# Side-chain swaps in a nanobody against a glyoxalase-like protein

One isoleucine, lying in a strand among mostly charged and polar neighbors, stands out at this site on a glyoxalase-like domain-containing protein from Actinomycetes. The binder is a nanobody. None of its variants has been made or assayed, and all structures and outcomes here are computed.

Target sequence: MTASVRNITFDCADPWALSGFWQEVTGYPRHPEDAPGDDEISLVAPDGAGPGLLFIRVPEGKSVKNRLHLDLQPGTGRDQETDRLIALGATVFEDHRLPDGRGWVTLADPEGNEFCVERSAAERAATAPPTPQRAAAPEAAQQSVALEEPAAEPPMP

Starting nanobody: QVQLVESGGGLVQPGGSLRLSCAASGFSVTRYPMGWFRQDPGKEREFVAALSNDGGDTAYADSVKGRFTISRDNAKNTLYLQMNNPKPEDTAVYYCARARFSRFTTAEEEYKYWGQGTQVTVSS

Here is the predicted structure of the unmutated complex.
Amino acid sequence: MTASVRNITFDCADPWALSGFWQEVTGYPRHPEDAPGDDEISLVAPDGAGPGLLFIRVPEGKSVKNRLHLDLQPGTGRDQETDRLIALGATVFEDHRLPDGRGWVTLADPEGNEFCVERSAAERAATAPPTPQRAAAPEAAQQSVALEEPAAEPPMP
Amino acid sequence: QVQLVESGGGLVQPGGSLRLSCAASGFSVTRYPMGWFRQDPGKEREFVAALSNDGGDTAYADSVKGRFTISRDNAKNTLYLQMNNPKPEDTAVYYCARARFSRFTTAEEEYKYWGQGTQVTVSS
């Protein structure tokens, strides 16, 4: 039997404010006993939804890029979610979107933690790498524009 | 808004028993670790016992193991310290405390909220 991830913990300067941002991302409610000013705020995952998020006040600030980050798959569209999160206080760290709709955007949350917004499941299906077109020996291929081998899914850093 | 109020202190004879209570308000006793600490005049405060937020973990100072028991009543939002077979060296002001974070700890510096204390005197 192996361990399960119970919480993903954010060391932060302002647990209430940062948990508010991630509450908008996840829809997870704050624990009802937690209050503004508390040194620890919990976002409670619904049963079976995965780990909760925990936010704890620490004196240390961020000095280098994180070496662990979350990858989000939105229920809506990638670009719609990206715009929504920017309006809520995220900033663009790196934009890796491709003209054909593939790729991702790396954002930073209000305390500078990097995370990625990927395509939704529907967008993955709609923008799957093209199958190499075969000109049928007796017939022309039906596919539009010449395509090469599908690009690998862009690596996340 | 977090408040801790100790009660139950007093004079006890060696070999007797005494139960301290800590009524908590402003939070649920099941949300954070809580503990008991004690202090003689002129000395550093020392750890006595701690209970985890889920009640599954306890810790005791070596000097009280087997004699003192930490427990709580969730319905009354109250922490207890049962002091059996007290000794003269147990004479101290006893403080109830709540940890800053939900993680279990016995380290005094991790405790943020403190009661006013209750005197326990073990006579000869």
């Amino acid at each position: 039997m192996t361990a399960s991830v119970r919480n993903i913990t954010f060391d932060c300067a302002d647990p209430w404010a940062l948990s508010g941002f991630w509450q908008e991302v996840t829809g997870y409610p704050r624990h009802p006993e937690d209050a503004p000013g508390d040194d620890e705020i919990s976002l409670v995952a619904p049963d079976g939804a995965g780990p909760g998020l925990l936010f704890i006040r620490v004196p240390e600030g961020k000095s280098v890029k994180n070496r662990l980050h979350l990858d989000l798959q939105p229920g809506t569209g990638r670009d719609q979610e990206t715009d929504r999160l920017i309006a809520l206080g995220a900033t663009v760290f790196e934009d890796h979107r491709l003209p054909d709709g593939r790729g991702w955007v790396t954002l930073a949350d209000p305390e500078g933690n990097e995370f990625c917004v990927e395509r939704s499941a529907a967008e993955r299906a709609a923008t799957a790498p093209p199958t190499p077109q075969r000109a049928a020996a007796p017939e022309a291929a039906q596919q539009s524009v010449a395509l090469e081998e599908p690009a690998a899914e862009p690596p996340m850093p | 808004q977090v408040q801790l109020v100790e009660s139950g202190g007093g004079l006890v004879q060696p070999g007797g028993s005494l139960r301290l209570s800590c009524a908590a308000s402003g939070f649920s006793v099941t949300r954070y670790p809580m503990g008991w600490f004690r202090q003689d005049p002129g000395k550093e405060r020392e750890f006595v016992a701690a209970l985890s937020n889920d009640g599954g973990d306890t810790a005791y100072a070596d000097s009280v193991k087997g004699r003192f028991t930490i427990s709580r009543d969730n319905a009354k939002n109250t922490l207890y310290l049962q002091m059996n077979n007290p000794k003269p060296e147990d004479t101290a002001v006893y403080y109830c405390a709540r940890a800053r974070f939900s993680r279990f700890t016995t380290a005094e510096e991790e405790y943020k909220y403190w009661g006013q204390g209750t005197q326990v005197t073990v006579s000869s």

Numbering runs sequentially along each chain and follows no antibody scheme. The target's loops present H31, E33, D34, G37, D38 and D39, and its strands present E40, S42, I56 and R57. Each candidate is built on the baseline, the best design so far, and compared with it. All swaps are in the binder.

## R31F

For the R31F candidate, altered in CDR1, we would expect binding to be far weaker than the baseline's. The binder's R31 rests against target H31 and forms a salt bridge with target D34. With phenylalanine, no reliable binding arrangement emerges. An aromatic ring could lie against a histidine but cannot pair with a carboxylate, so the lost charge is a likely cause. The baseline stands.

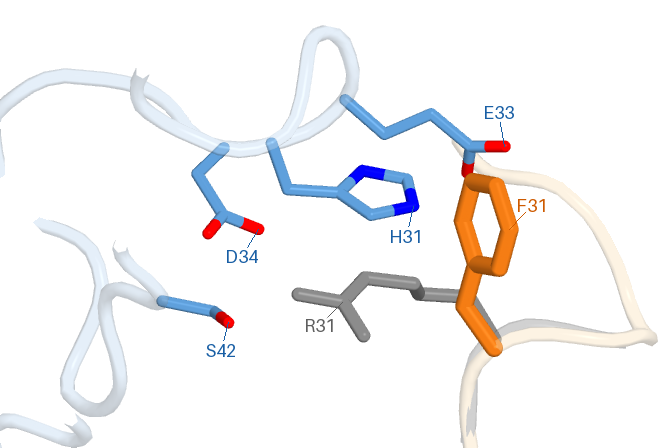
R31F is overlaid on the earlier complex near target H31, E33 and D34, with the old side chain gray, the new one orange and target residues blue. The close-ups each come from a single predicted structure, whose polar contacts are dashed; the description keeps to bonds found in a majority of the models.

## F27Y and F101L

With F27Y in CDR1 and F101L in CDR3, predicted recognition of the target is better. The binder's F27 has no consistent contact, whereas Y27 grazes target E33. L101 lies against the same target residues as F101: D39, E40 and I56. Leucine may fit this patch more comfortably while remaining a hydrophobic partner for I56, but the effects of the two swaps cannot be separated. Both enter the baseline.

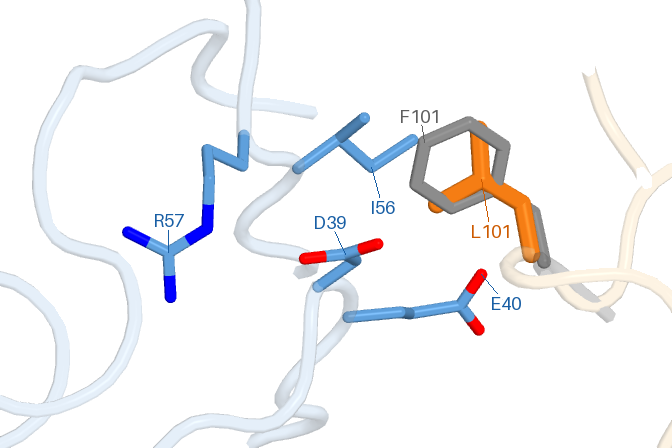
F101L is shown with target D39, E40, I56 and R57.

## R100N

Applied to the baseline, R100N in CDR3 is predicted to disfavor binding. The binder's R100 lies along target D39, forms a salt bridge with it and hydrogen-bonds to the backbone of target R57. N100 still touches D39 and hydrogen-bonds to it, but the salt bridge and the link to R57 are gone. A short, neutral amide appears to replace arginine's charge and reach only in part. R100 is retained.

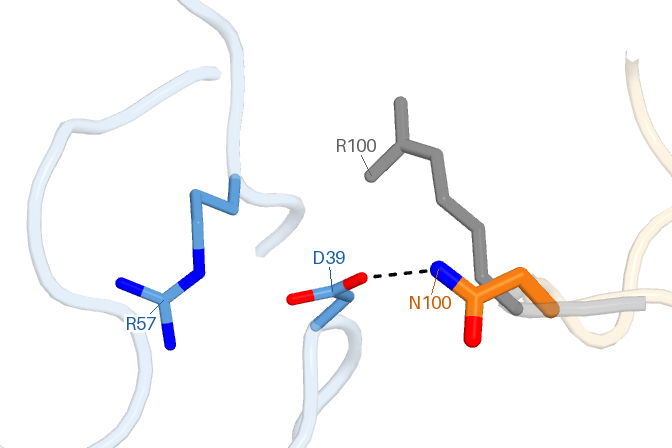
R100N is shown with target D39 and R57.

## R31Y and L101R

Following R31Y in CDR1 and L101R in CDR3, the modelled complex is much less stable. In the baseline, the binder's R31 touches target H31 and E33 and pairs with D34, while L101 covers target D39, E40 and I56. The candidate cannot be placed on the target with confidence. Tyrosine removes a charge, as phenylalanine did, and the new arginine would bring one close to hydrophobic I56. Either could contribute, and neither is kept.

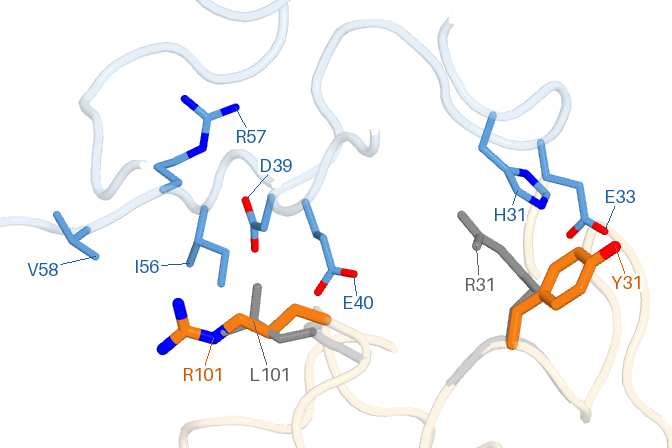
R31Y and L101R are overlaid on the earlier complex near target H31, E33, D39, E40 and I56.

## Y27W and D57S

Relative to the baseline, Y27W in CDR1 together with D57S in CDR2 raises predicted affinity. The binder's W27 only brushes target E33, as Y27 does, and binder position 57 has no lasting contact with either side chain. These contacts do not explain the gain. Removing a negative charge may ease the approach to an acidic surface, although neither swap is examined alone. Both are carried forward.

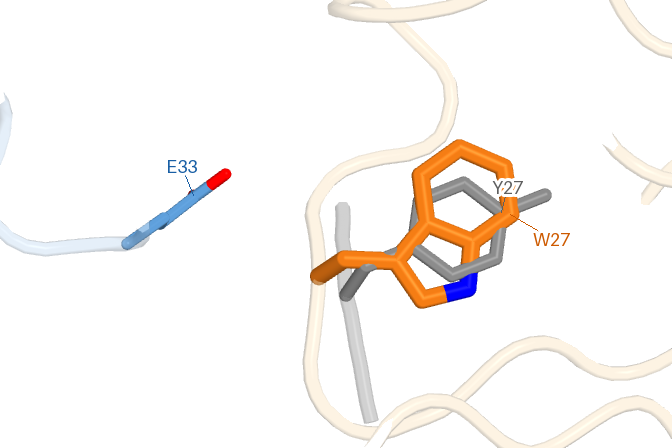
Y27W is shown with target E33.

## S102V and Y113S

All told, the candidate with S102V and Y113S, both in CDR3, is predicted to bind far more weakly. The binder's S102 hydrogen-bonds to target E40 through both backbone and side chain. Valine keeps the backbone bond and rests against E40, but has no hydroxyl to donate. S113 loses the light touch that Y113 makes on target D38.

Elsewhere, binder R31 loses a salt bridge that it makes with target E33 in this baseline, and binder K112 loses a hydrogen bond to the backbone of target G37. The disturbance thus spreads beyond the swapped positions, and the pair is dropped.

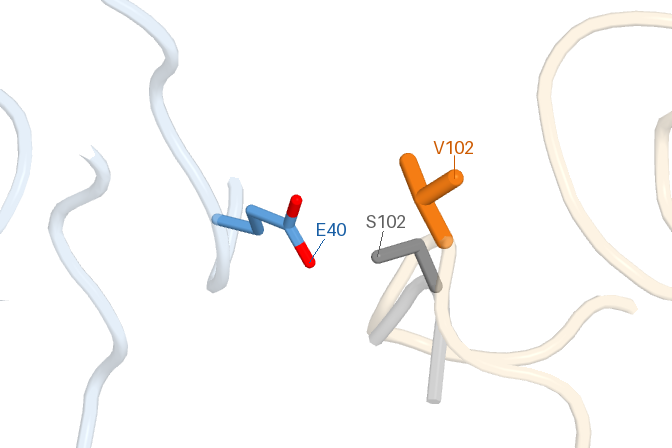
S102V is shown with target E40.

## S28Y and R31E

For the candidate with S28Y and R31E, both in CDR1, we would expect binding to be much weaker than the baseline's. The backbone of binder S28 hydrogen-bonds to target E33, and binder R31 touches target H31 while pairing with E33 and D34. No dependable complex is found after the swaps. Glutamate would face two like charges, and tyrosine may crowd the loop, though their shares of the loss are unknown. The baseline is unchanged.

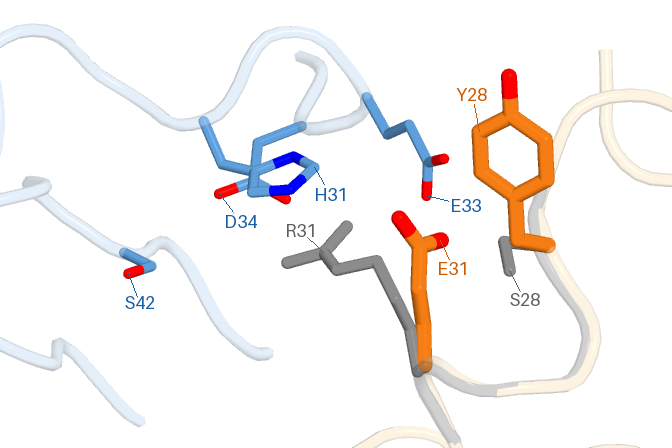
S28Y and R31E are overlaid on the earlier complex near target H31, E33 and D34.

## R100N and L101Y

With R100N and L101Y, adjacent in CDR3, computed recognition of the target is poorer. The binder's N100 again trades the salt bridge with target D39 for a hydrogen bond and loses the link to target R57. Y101 makes its own hydrogen bond to the R57 backbone and stays against target D39 and I56, but leaves E40. Since R100N is also unfavorable alone, tyrosine's effect is unclear, beyond its failure to make up the deficit. Neither swap is adopted.

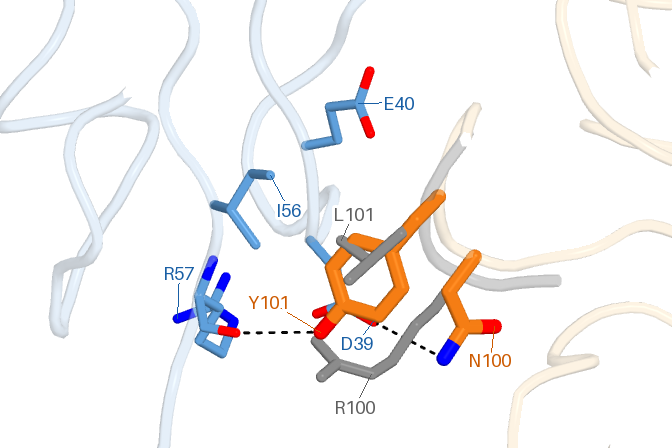
R100N and L101Y are shown with target D39, E40, I56 and R57.

## R31P and K112Y

Applied to the baseline, R31P in CDR1 with K112Y in CDR3 is predicted to disfavor binding strongly. The binder's R31 pairs with target E33 and D34, while K112 pairs with target D39 and hydrogen-bonds to the G37 backbone. The candidate has no well-defined placement. Both swaps remove a positive charge facing acidic residues, and proline also constrains the backbone. The loss cannot be assigned to K112Y in particular, and both original residues stay.

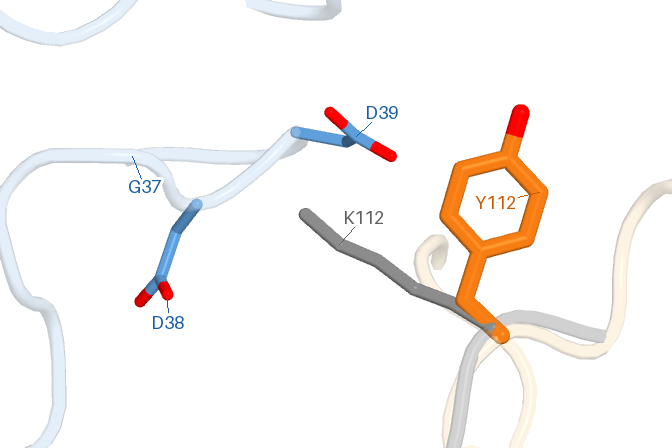
K112Y is overlaid on the earlier complex near target G37, D38 and D39.

## T30N

Following T30N in CDR1, the modelled complex is more stable. Neither threonine nor asparagine makes a persistent contact with the target. Nearby, however, binder S28 gains a side-chain hydrogen bond to target E33, alongside its backbone bond. The benefit seems indirect: asparagine is unbranched at the beta carbon and may let CDR1 adopt a shape that presents the serine better. T30N joins the baseline.

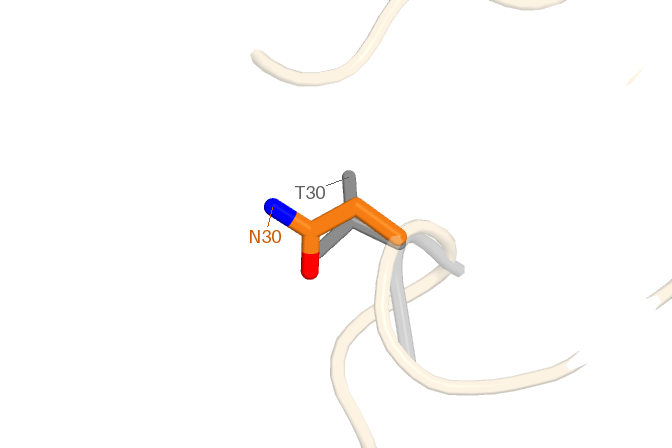
T30N is shown, with no target residue close enough to be drawn.

## R100L and L101K

Relative to the baseline, R100L with L101K in CDR3 sharply lowers predicted affinity. The binder's R100 engages target D39 and the R57 backbone, and L101 lies over target D39, E40 and I56. The candidate yields no trustworthy complex. The pair preserves net charge but reverses the order of the basic and hydrophobic side chains, which suggests that where the charge sits matters. Both swaps are discarded.

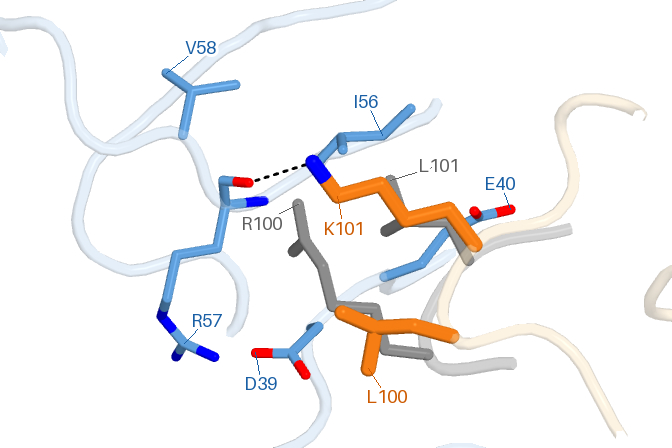
R100L and L101K are overlaid on the earlier complex near target D39, E40, I56 and R57.

## L101S and S102R

All told, the candidate with L101S and S102R in CDR3 is expected to bind much more weakly. In the baseline, binder L101 reaches target I56 and binder S102 hydrogen-bonds to target E40. After the swaps, the nanobody's position is unresolved. Serine offers little nonpolar surface to I56, and arginine, although opposite in charge to E40, may be too large where the backbone approaches so closely. The baseline stands.

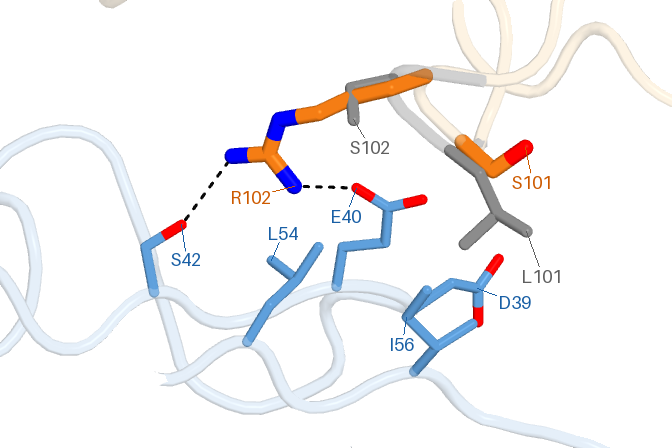
L101S and S102R are overlaid on the earlier complex near target D39, E40, S42 and I56.

## Y113L

For the Y113L candidate, altered at the end of CDR3, we would expect binding to be far weaker than the baseline's. The binder's Y113 only skims target D38, and leucine makes no regular contact, yet the whole nanobody shifts. Binder R100 leaves target D39 and the R57 backbone to lie against E40 and form a salt bridge there, while the L101 backbone gains a hydrogen bond to E40.

The new contacts evidently do not compensate. Tyrosine may help hold CDR3 in register, which would also fit the loss seen when Y113S accompanies S102V. Y113 is retained.

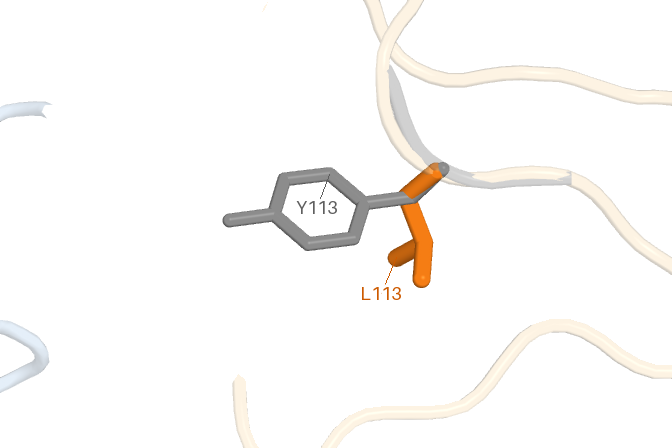
Y113L is shown with the old binder overlaid on the new complex, and no target residue close enough to be drawn.

## R31S and L101I

With R31S in CDR1 and L101I in CDR3, predicted recognition of the target is much poorer. The binder's R31 now hydrogen-bonds to target H31 as well as resting on it and pairing with E33 and D34. L101 still covers target D39, E40 and I56. No convincing complex emerges for the candidate. Short, neutral serine cannot reproduce the salt bridges, which may be explanation enough, so the milder isoleucine swap cannot be judged. Neither is carried forward.

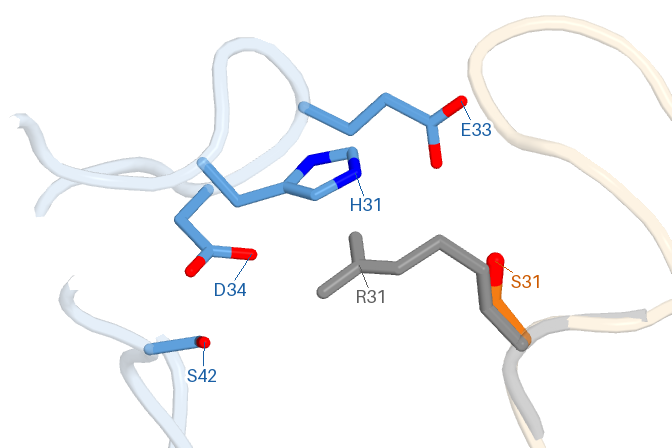
R31S is overlaid on the earlier complex near target H31, E33 and D34.

## S28V and S102N

Applied to the baseline, S28V in CDR1 with S102N in CDR3 is predicted to disfavor binding heavily. Each binder serine uses both backbone and hydroxyl to hold a target glutamate, S28 at E33 and S102 at E40. The candidate's placement is too uncertain to read contacts from. Valine has no side-chain donor, and asparagine's sits farther from the backbone, so either could upset this compact geometry. Both serines stay.

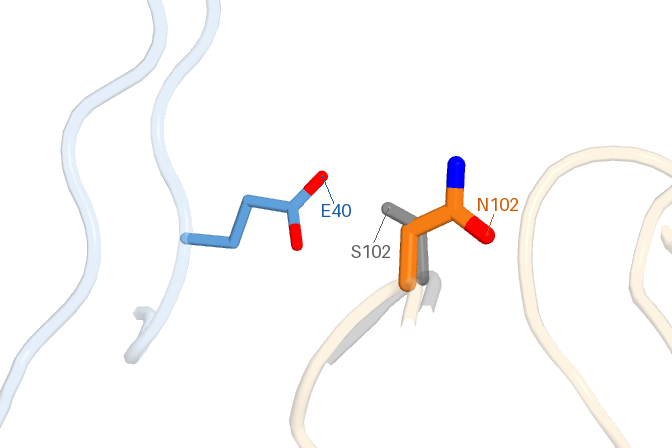
S102N is overlaid on the earlier complex near target E40.

## S28L

Following S28L in CDR1, the modelled complex is far less stable. The binder's S28 hydrogen-bonds to target E33 through backbone and side chain, whereas the leucine candidate finds no reliable arrangement. This swap isolates the position. Together with the tyrosine and valine candidates, it suggests that a small residue is needed here, probably one with a hydroxyl. S28 is retained.

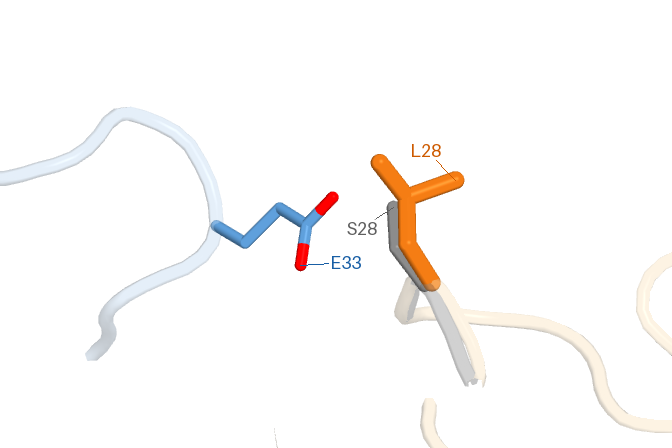
S28L is overlaid on the earlier complex near target E33.

## The resulting design

The best design is the T30N candidate, which differs from the start by F27W, T30N, D57S and F101L. It is predicted to bind far better than the starting nanobody, although confidence in its modelled interface is only moderate.

Final nanobody: QVQLVESGGGLVQPGGSLRLSCAASGWSVNRYPMGWFRQDPGKEREFVAALSNDGGSTAYADSVKGRFTISRDNAKNTLYLQMNNPKPEDTAVYYCARARLSRFTTAEEEYKYWGQGTQVTVSS

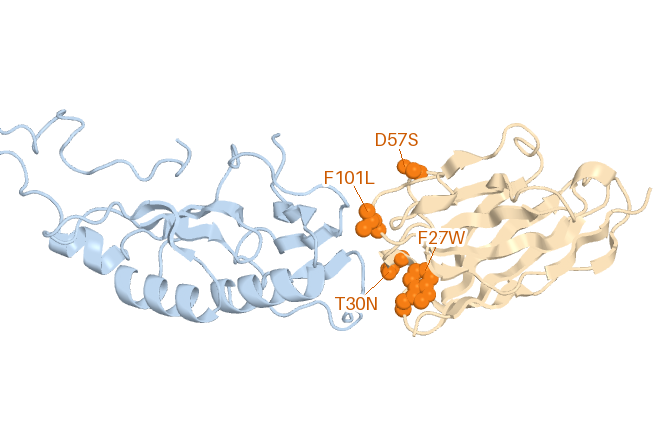
The final complex is shown with the target pale blue, the binder pale orange and the side chains that differ from the start as orange spheres.

## What this target wants from a binder

The predictions favor long, basic side chains facing the target's acidic loops. Binder R31 serves target H31, E33 and D34, while binder R100 and K112 converge on target D39 and also reach the backbone of R57 and G37, respectively. Single swaps support both arginines, whereas the evidence for K112 comes from its contacts and one paired swap.

Small hydroxyl side chains are favored at binder positions 28 and 102, where serines hold target E33 and E40. Position 101 appears to suit a hydrophobic residue against target I56, with leucine in the best design. Tyrosine is favored at 113 despite its minimal contact. The gains come with swaps that make few new contacts of their own, and only T30N can be credited individually.

The predictions argue against neutral or acidic replacements for the basic residues, larger side chains in place of the serines, and the loss of Y113. More tentatively, since these swaps appear only in pairs, they disfavor a charged or small polar residue at 101.